# Fitting an antibody to a HypC-family chaperone

A loop proline, surrounded by side chains from both antibody chains, marks this site on the target, a HypC/HybG/HupF family hydrogenase formation chaperone from Gammaproteobacteria. Every structure and binding outcome here comes from computation rather than measurement.

Target: MCFATPEQVVALGPGFAMIERGGERLPILLHLLDEPVGLGDWLAVQAQRYAVAKLSDGEAQELLDLYQQIDRHLLYQDGVVE

Starting antibody Fv: VH: QVQLQHSGGGLEQPGGSLRISCAASGFTSDDDIFSWVRQAPGKGLQWVSTIYDFADVSHYADSVRGRFTVSRDTSKNMVYLQMNSLRVEDTALYYCVKYDFNFDFWGQGTLVTVSS VL: DIQMTQSPATLSVSPGETVTLSCRASQSVGEELAWYRHKAGQAPMILVSGASKRASGAPARFSGSGYGTEFTLTITSLQSEDFAVYYCLQFFSISQTFGQGTKVEVK

The predicted pose of the binder on its target:
């Protein structure tokens, strides 16, 4: 099981949604979803390639907050801050 | 300044085979997504196939599945449609389509005629 | 397959008029819908995607709306290049489908 990151839809096309990450636009495949995707929707994206779920705005924010907390914990575990 | 240049159209007999091609210029990305769309004489537009080559996924309209194969050669920026077991109803102007952010590019089309 | 039904089939209008074209899907496609203009002798041009987002390069006189099964394209102040056939396309399902087209012709 891989972590899924929250990404926001900026454009739509057949079988894909475009997201922006670090100034780059990436197509995210939608084949695993069984419901329509809209502009501005949040997607849980796995392997930087596949949407595995739609997220509410609140769910997306919770995941963003969680990843920030995980990054802090990994920083402490790597011994950068003692 | 993306351009899509078609080639390979022509006349074939029912049951024959033909490969049509689309050369893309003005861009390169392995993540690009392409479709084939056709228009039979006097008819509307019909989606034929879409390729997501970077994910080894290709989809086909029911009317062509098992007979047509879409493929991409990223090193040459070429998209191909191999058409086998051709039927008269496959007669159409075939467009290749490249998707981009909030826009798509269409070639001018190549004519495929299937008749005895 | 999801059936896309366009109305009217033909619309006769004068330059400068405002028109509204309709597209109905046999089941919900959310907003995974595009509108194209197809002029004789040219490749189709995308006007709107995501039901309501004007495509890059599409004239501002085009606007789309709708969600689910009912969609409209509005063209304000028709120009000479707008006398063409218009198609809606659903791209929610794996089998994408176009409507049968609406021909907009000069009165």
């Amino acid at each position: 099981m891989c972590f899924a990151t929250p990404e926001q839809v900026v454009a739509l096309g057949p079988g894909f949604a475009m997201i922006e990450r670090g100034g780059e636009r990436l197509p995210i495949l939608l084949h695993l979803l069984d419901e329509p995707v809209g502009l501005g929707d949040w997607l849980a994206v796995q392997a930087q390639r596949y949407a595995v779920a739609k997220l509410s705005d609140g769910e997306a924010q919770e995941l963003l907050d969680l990843y920030q907390q995980i990054d802090r914990h990994l920083l402490y575990q790597d011994g950068v801050v003692e | 300044q993306v351009q899509l240049q078609h080639s390979g159209g022509g006349l074939e007999q029912p049951g024959g085979s033909l490969r049509i091609s689309c050369a893309a210029s003005g861009f390169t990305s392995d993540d690009d997504i392409f479709s084939w769309v056709r228009q039979a004489p006097g008819k509307g537009l019909q989606w034929v196939s879409t390729i997501y080559d970077f994910a080894d996924v290709s989809h086909y309209a029911d009317s062509v599945r098992g007979r047509f194969t879409v493929s991409r050669d990223t090193s040459k920026n070429m998209v191909y449609l191999q058409m086998n077991s051709l039927r008269v109803e496959d007669t159409a102007l075939y467009y290749c389509v490249k998707y981009d952010f909030n826009f798509d590019f269409w070639g001018q089309g190549t004519l495929v005629t299937v008749s005895s | 397959d999801i059936q896309m039904t366009q109305s009217p089939a033909t619309l006769s209008v004068s330059p400068g008029e405002t028109v509204t074209l309709s597209c109905r899907a046999s089941q919900s496609v959310g907003e995974e819908l595009a509108w194209y203009r197809h002029k004789a002798g040219q490749a189709p041009m995308i006007l709107v995607s995501g039901a309501s987002k004007r495509a890059s390069g599409a004239p501002a006189r085009f606007s789309g709306s709708g969600y689910g099964t009912e969609f409209t394209l509005t063209i304000t102040s028709l120009q000479s290049e707008d006398f063409a056939v218009y198609y809606c396309l659903q791209f929610f399902s794996i089998s994408q489908t176009f409507g049968q087209g609406t021909k907009v012709e000069v009165k």

Antibody residues are marked HC (heavy chain) or LC (light chain) and numbered sequentially along each chain; unmarked residues are the target's. Each mutant is built on and compared with the baseline, the best design so far.

## 1. HC F54M with LC V29F/G30M

Is this mutant affinity-enhancing, affinity-reducing or neutral?

Strongly affinity-reducing, the prediction says. In the baseline, HC Phe54 rests against the target's Leu29 and Arg49, while LC Val29 and Gly30 graze Pro36. The mutant cannot be placed reliably on the target, so contacts cannot show which mutation hurts.

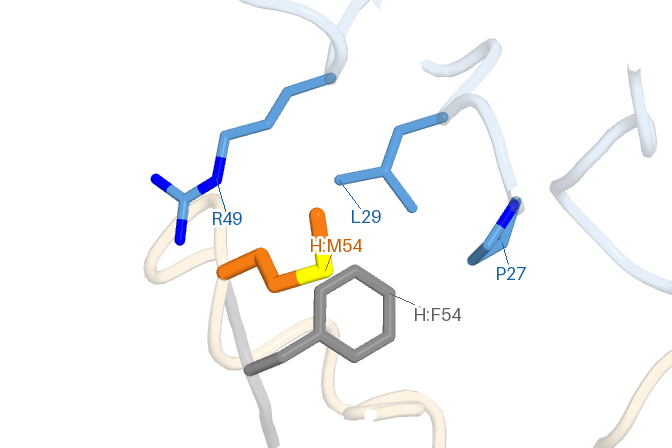
HC F54M near Pro27, Leu29 and Arg49, with the old side chain gray, the new one orange and target residues blue. The close-ups each come from a single predicted structure, whose polar contacts are dashed; some don't hold up in repeat predictions, and the text doesn't count them.

## 2. HC Y99I with LC Q96M

If this mutant were made, would it lose grip?

Yes, its predicted grip loosens greatly. HC Ile99 still meets Pro14 and Phe16, and LC Met96 still meets Pro14. Elsewhere, HC Phe101 trades Val10 for Phe16, and packing appears at Leu29 and Asp34. These contacts do not explain the decline.

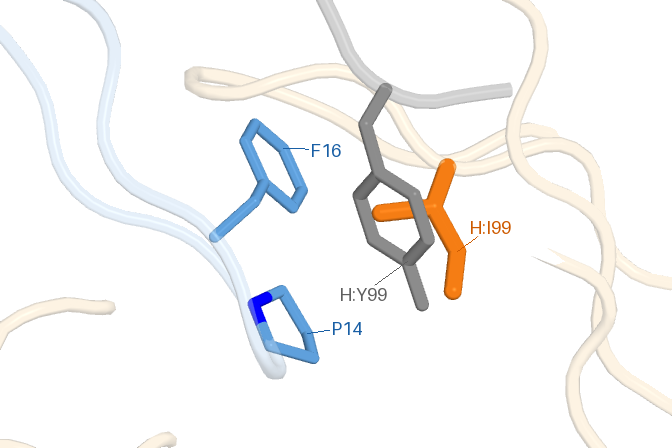
HC Y99I beside Pro14 and Phe16.

## 3. HC Y52F/F101L

Could these mutations cost the binder some grip?

Yes, the modelled grip loosens. Lacking the tyrosine hydroxyl, HC Phe52 makes no hydrogen bond to the Pro14 backbone. HC Leu101 keeps Met18 and Arg25 but releases Val10 and Ala11, and LC Glu31 loses its hydrogen bond to Leu39. The missing hydroxyl may matter, though it is not tested alone.

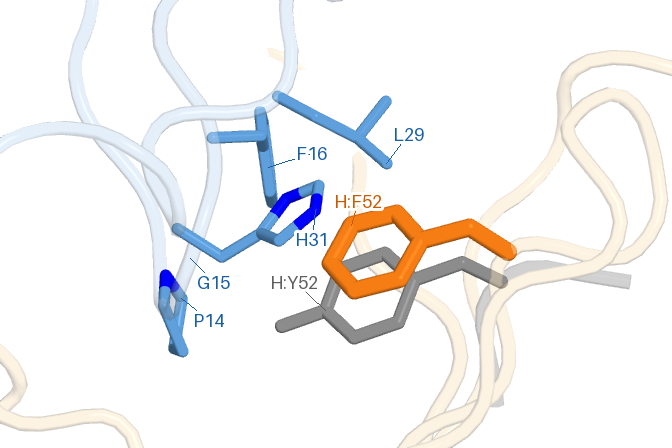
HC Y52F among Pro14, Gly15, Phe16, Leu29 and His31.

## 4. HC F101V with LC G50I/F91Y

Does this combination cost us anything in binding?

Yes, much predicted binding is lost. LC Ile50 settles against Leu12 and Leu39, which glycine only brushes, but LC Tyr91 gives up Leu12 and LC Lys53 gives up Leu39. HC Val101 scarcely reaches the target. Bulk at LC position 50 may displace existing packing instead of adding to it.

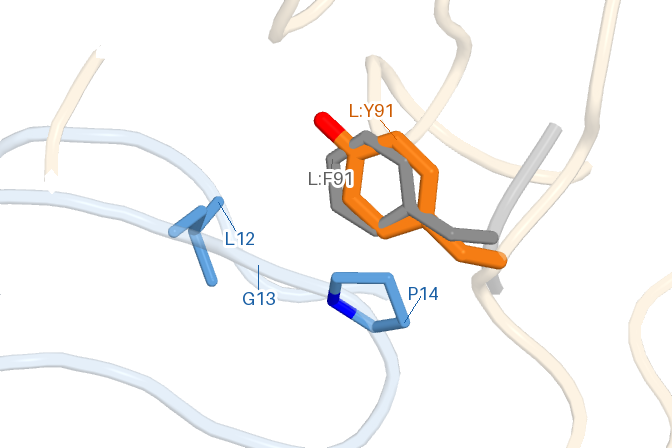
LC F91Y beside Leu12, Gly13 and Pro14.

## 5. LC V29L/E31D/F91V

Is complex formation favoured or disfavoured by these mutations?

Heavily disfavoured in the computation, with no dependable bound structure. The baseline's LC Glu31 hydrogen-bonds to the Leu39 backbone, and LC Phe91 covers Leu12, Gly13 and Pro14. The shorter aspartate and valine may lack reach, although a contribution from LC V29L, near Pro36, cannot be excluded.

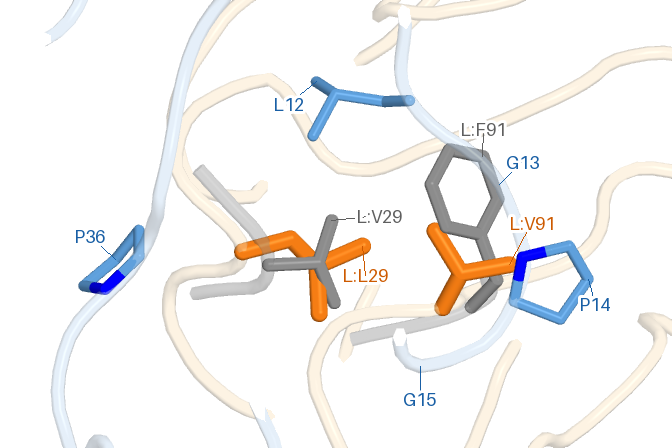
LC V29L/F91V with Leu12, Gly13, Pro14, Gly15 and Pro36.

## 6. HC Y52N with LC E32A

If we make these mutations, do we lose affinity?

Yes, predicted affinity falls steeply. Both original residues hydrogen-bond to the target's backbone, HC Tyr52 at Pro14 and LC Glu32 at Val37. Asparagine is much shorter than tyrosine, and alanine's side chain cannot hydrogen-bond. Both links may therefore break, but the mutant's placement is uncertain.

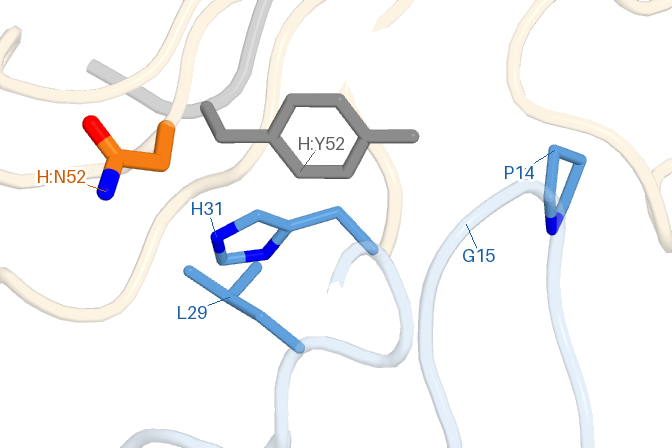
HC Y52N near Pro14, Gly15, Leu29 and His31.

## 7. LC V29A/E32V

Should this mutant be classed as raising, lowering or preserving affinity?

As lowering it sharply, by prediction. No trustworthy complex emerges. Valine has no polar group to replace LC Glu32 at the Val37 backbone, and shrinking LC Val29 may weaken support for its own loop. Either could contribute.

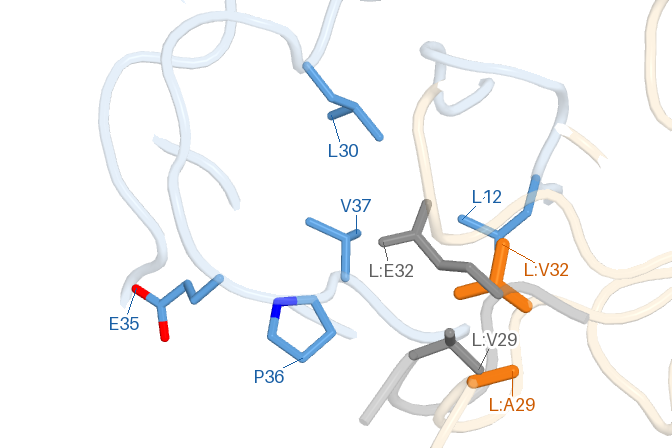
LC V29A/E32V with Leu12, Leu30, Glu35, Pro36 and Val37.

## 8. HC F54T/F101G/N102T

Would a binder carrying these mutations lose its hold?

Yes, its expected hold is far looser. HC Thr54 leaves Leu29 and only skims Arg49, HC Gly101 has no side chain to pack, and HC Thr102 adds just a faint touch on Ala11. LC Glu31 loses its Leu39 hydrogen bond, and LC Lys53 approaches the similarly charged Arg25. Lost packing and repulsion plausibly combine.

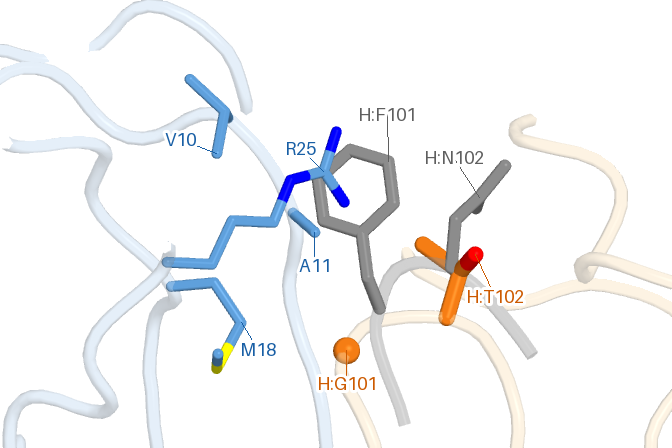
HC F101G/N102T near Val10, Ala11, Met18 and Arg25.

## 9. HC F101T with LC G30F

Could this pair cost some grip on the target?

Yes, the computed grip weakens greatly. LC Phe30 gains packing on Pro36, while HC Thr101 retains only Met18 and Arg25. HC Asp31 also slips off Pro27, and LC Phe92 off Glu35. The added ring apparently cannot offset these scattered losses.

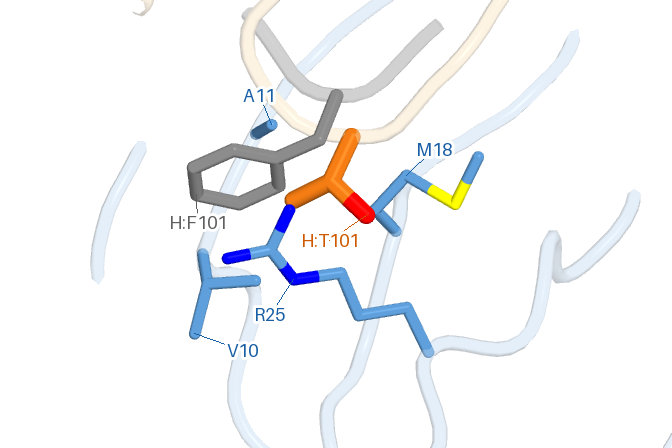
HC F101T facing Val10, Ala11, Met18 and Arg25.

## 10. LC G50L/F91Y

Do these mutations carry a cost in binding?

Yes, a large predicted cost, and the bound arrangement is unresolved. In the baseline, LC Gly50 and Phe91 both border Leu12. As in mutant 4, extra bulk and a hydroxyl may crowd this spot, but neither mutant separates the two changes.

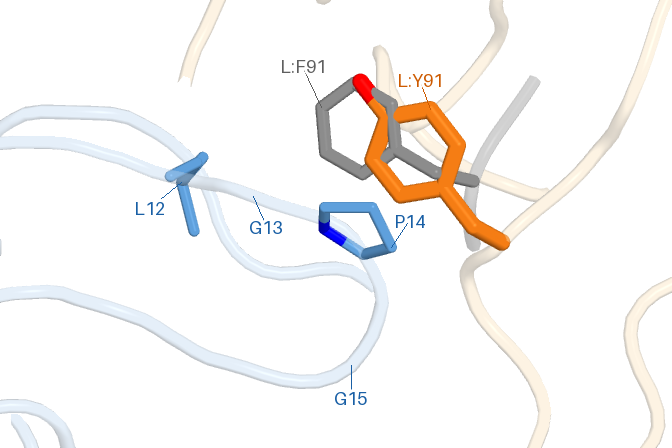
LC F91Y alongside Leu12, Gly13, Pro14 and Gly15.

## 11. HC Y99H with LC E31M/Q96W

Do these mutations favour or disfavour the complex?

They are predicted to disfavour it strongly. HC Tyr99 and LC Gln96 both flank Pro14, where histidine offers less surface and tryptophan demands more room. Methionine also removes the carboxylate of LC Glu31 near Gly38 and Leu39. Without a reliable structure, these remain possible causes only.

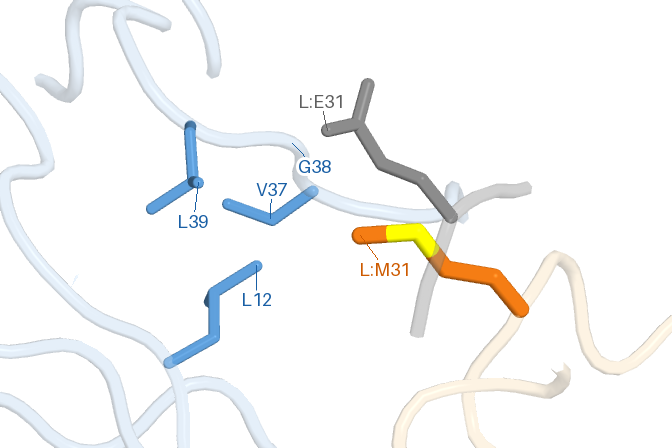
LC E31M near Leu12, Val37, Gly38 and Leu39.

## 12. HC I33F/Y99S

If we introduce this pair, does affinity drop?

Yes, expected affinity drops a long way. HC Ile33 and Tyr99 both lean on the target's Phe16. Enlarging one and shrinking the other may spoil the fit around that ring, though the modelled complex is too uncertain to show it.

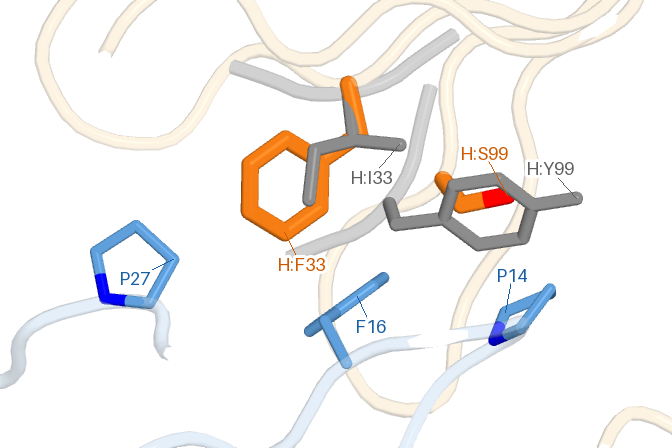
HC I33F/Y99S around Pro14, Phe16 and Pro27.

## 13. HC V57E with LC E32Q

Is this mutant affinity-enhancing, affinity-reducing or neutral?

Affinity-enhancing, the prediction says, and it replaces the starting design as the baseline. Where HC Val57 merely brushes His31, the longer glutamate lies against Leu29, His31 and Tyr50 and hydrogen-bonds to His31 and Tyr50. LC Gln32 keeps the Val37 backbone bond and adds packing; an amide, which both donates and accepts hydrogen bonds, may suit exposed backbone.

HC Tyr52 also gains Phe16, and HC Ala55 gains Leu29 and Arg49. Neither mutation can be credited alone.

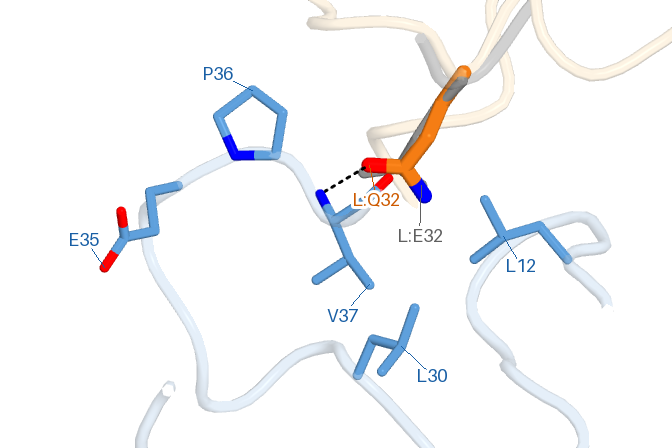
LC E32Q with Leu12, Leu30, Glu35, Pro36 and Val37.

## 14. HC Y52K with LC S28H

If this mutant were made, would its grip slacken?

Yes, severely in the prediction, so the baseline stands. No credible bound structure results. A flexible, charged lysine probably cannot reproduce HC Tyr52's bond to Pro14 and its packing on Gly15, Phe16 and Leu29. LC Ser28 only grazes Pro36, and its mutation's share is unknown.

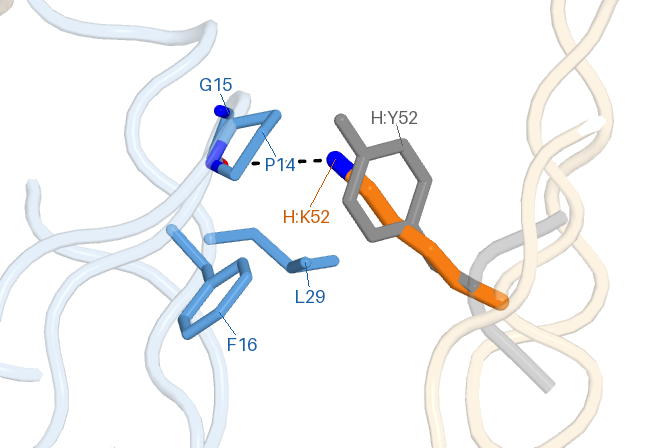
HC Y52K among Pro14, Gly15, Phe16 and Leu29.

## 15. HC F101D with LC K53V/F91M

Could these mutations cost the binder some grip?

No, the predicted grip tightens, and all are carried forward. HC Asp101 surrenders Val10, Ala11 and Met18 but forms a salt bridge with Arg25, which the uncharged leucine, valine, glycine and threonine cannot. LC Met91 preserves packing on Leu12, Gly13 and Pro14, and its backbone now hydrogen-bonds to that of Gly15.

LC Val53, like the lysine before it, hardly contacts Leu39, though removing a positive charge may help near Arg25. Together the changes seem to outweigh losing the LC Glu31 bond to Leu39 and the HC Tyr52 contact with Gly15.

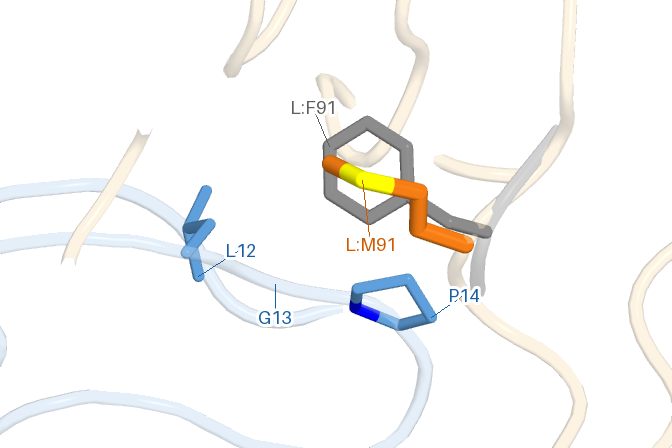
LC F91M beside Leu12, Gly13 and Pro14.

## What the target wants

The best design overall is mutant 15, carrying HC V57E/F101D and LC E32Q/K53V/F91M. It is predicted to bind far better than the start.

Final antibody Fv: VH: QVQLQHSGGGLEQPGGSLRISCAASGFTSDDDIFSWVRQAPGKGLQWVSTIYDFADESHYADSVRGRFTVSRDTSKNMVYLQMNSLRVEDTALYYCVKYDDNFDFWGQGTLVTVSS VL: DIQMTQSPATLSVSPGETVTLSCRASQSVGEQLAWYRHKAGQAPMILVSGASVRASGAPARFSGSGYGTEFTLTITSLQSEDFAVYYCLQMFSISQTFGQGTKVEVK

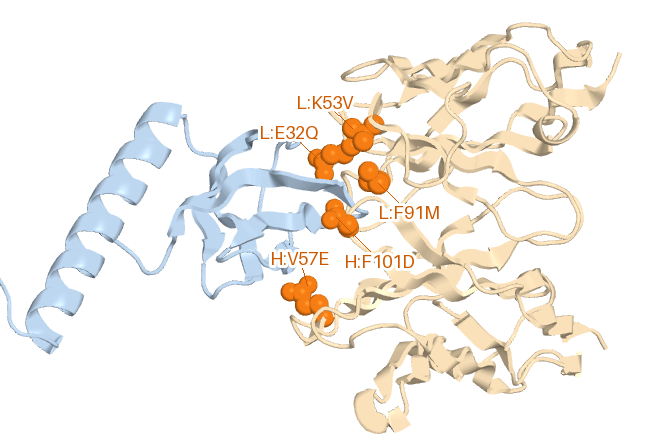
The whole final complex, target pale blue and binder pale orange, with side chains that differ from the start as orange spheres.

Around Pro14 and Phe16, the predictions favour close packing: tyrosines at HC 52 and 99, isoleucine at HC 33, glutamine at LC 96 and a long nonpolar side chain, such as methionine, at LC 91. HC Tyr52 also supplies a hydrogen bond to the target's backbone. HC Phe54 covers Leu29 and Arg49, and LC Phe92 covers Glu35 and Pro36.

Around that core they favour matched polar partners: glutamate at HC 57 for His31 and Tyr50, aspartate at HC 101 for Arg25, and glutamine at LC 32 for the Val37 backbone.

They disfavour mutants that replace the aromatics at HC 52, 54 or 99, make LC 32 nonpolar, enlarge LC Gly30 or Gly50, or shrink HC 101 without offering Arg25 an opposite charge. Because every mutant combines mutations, each single-position preference remains an inference.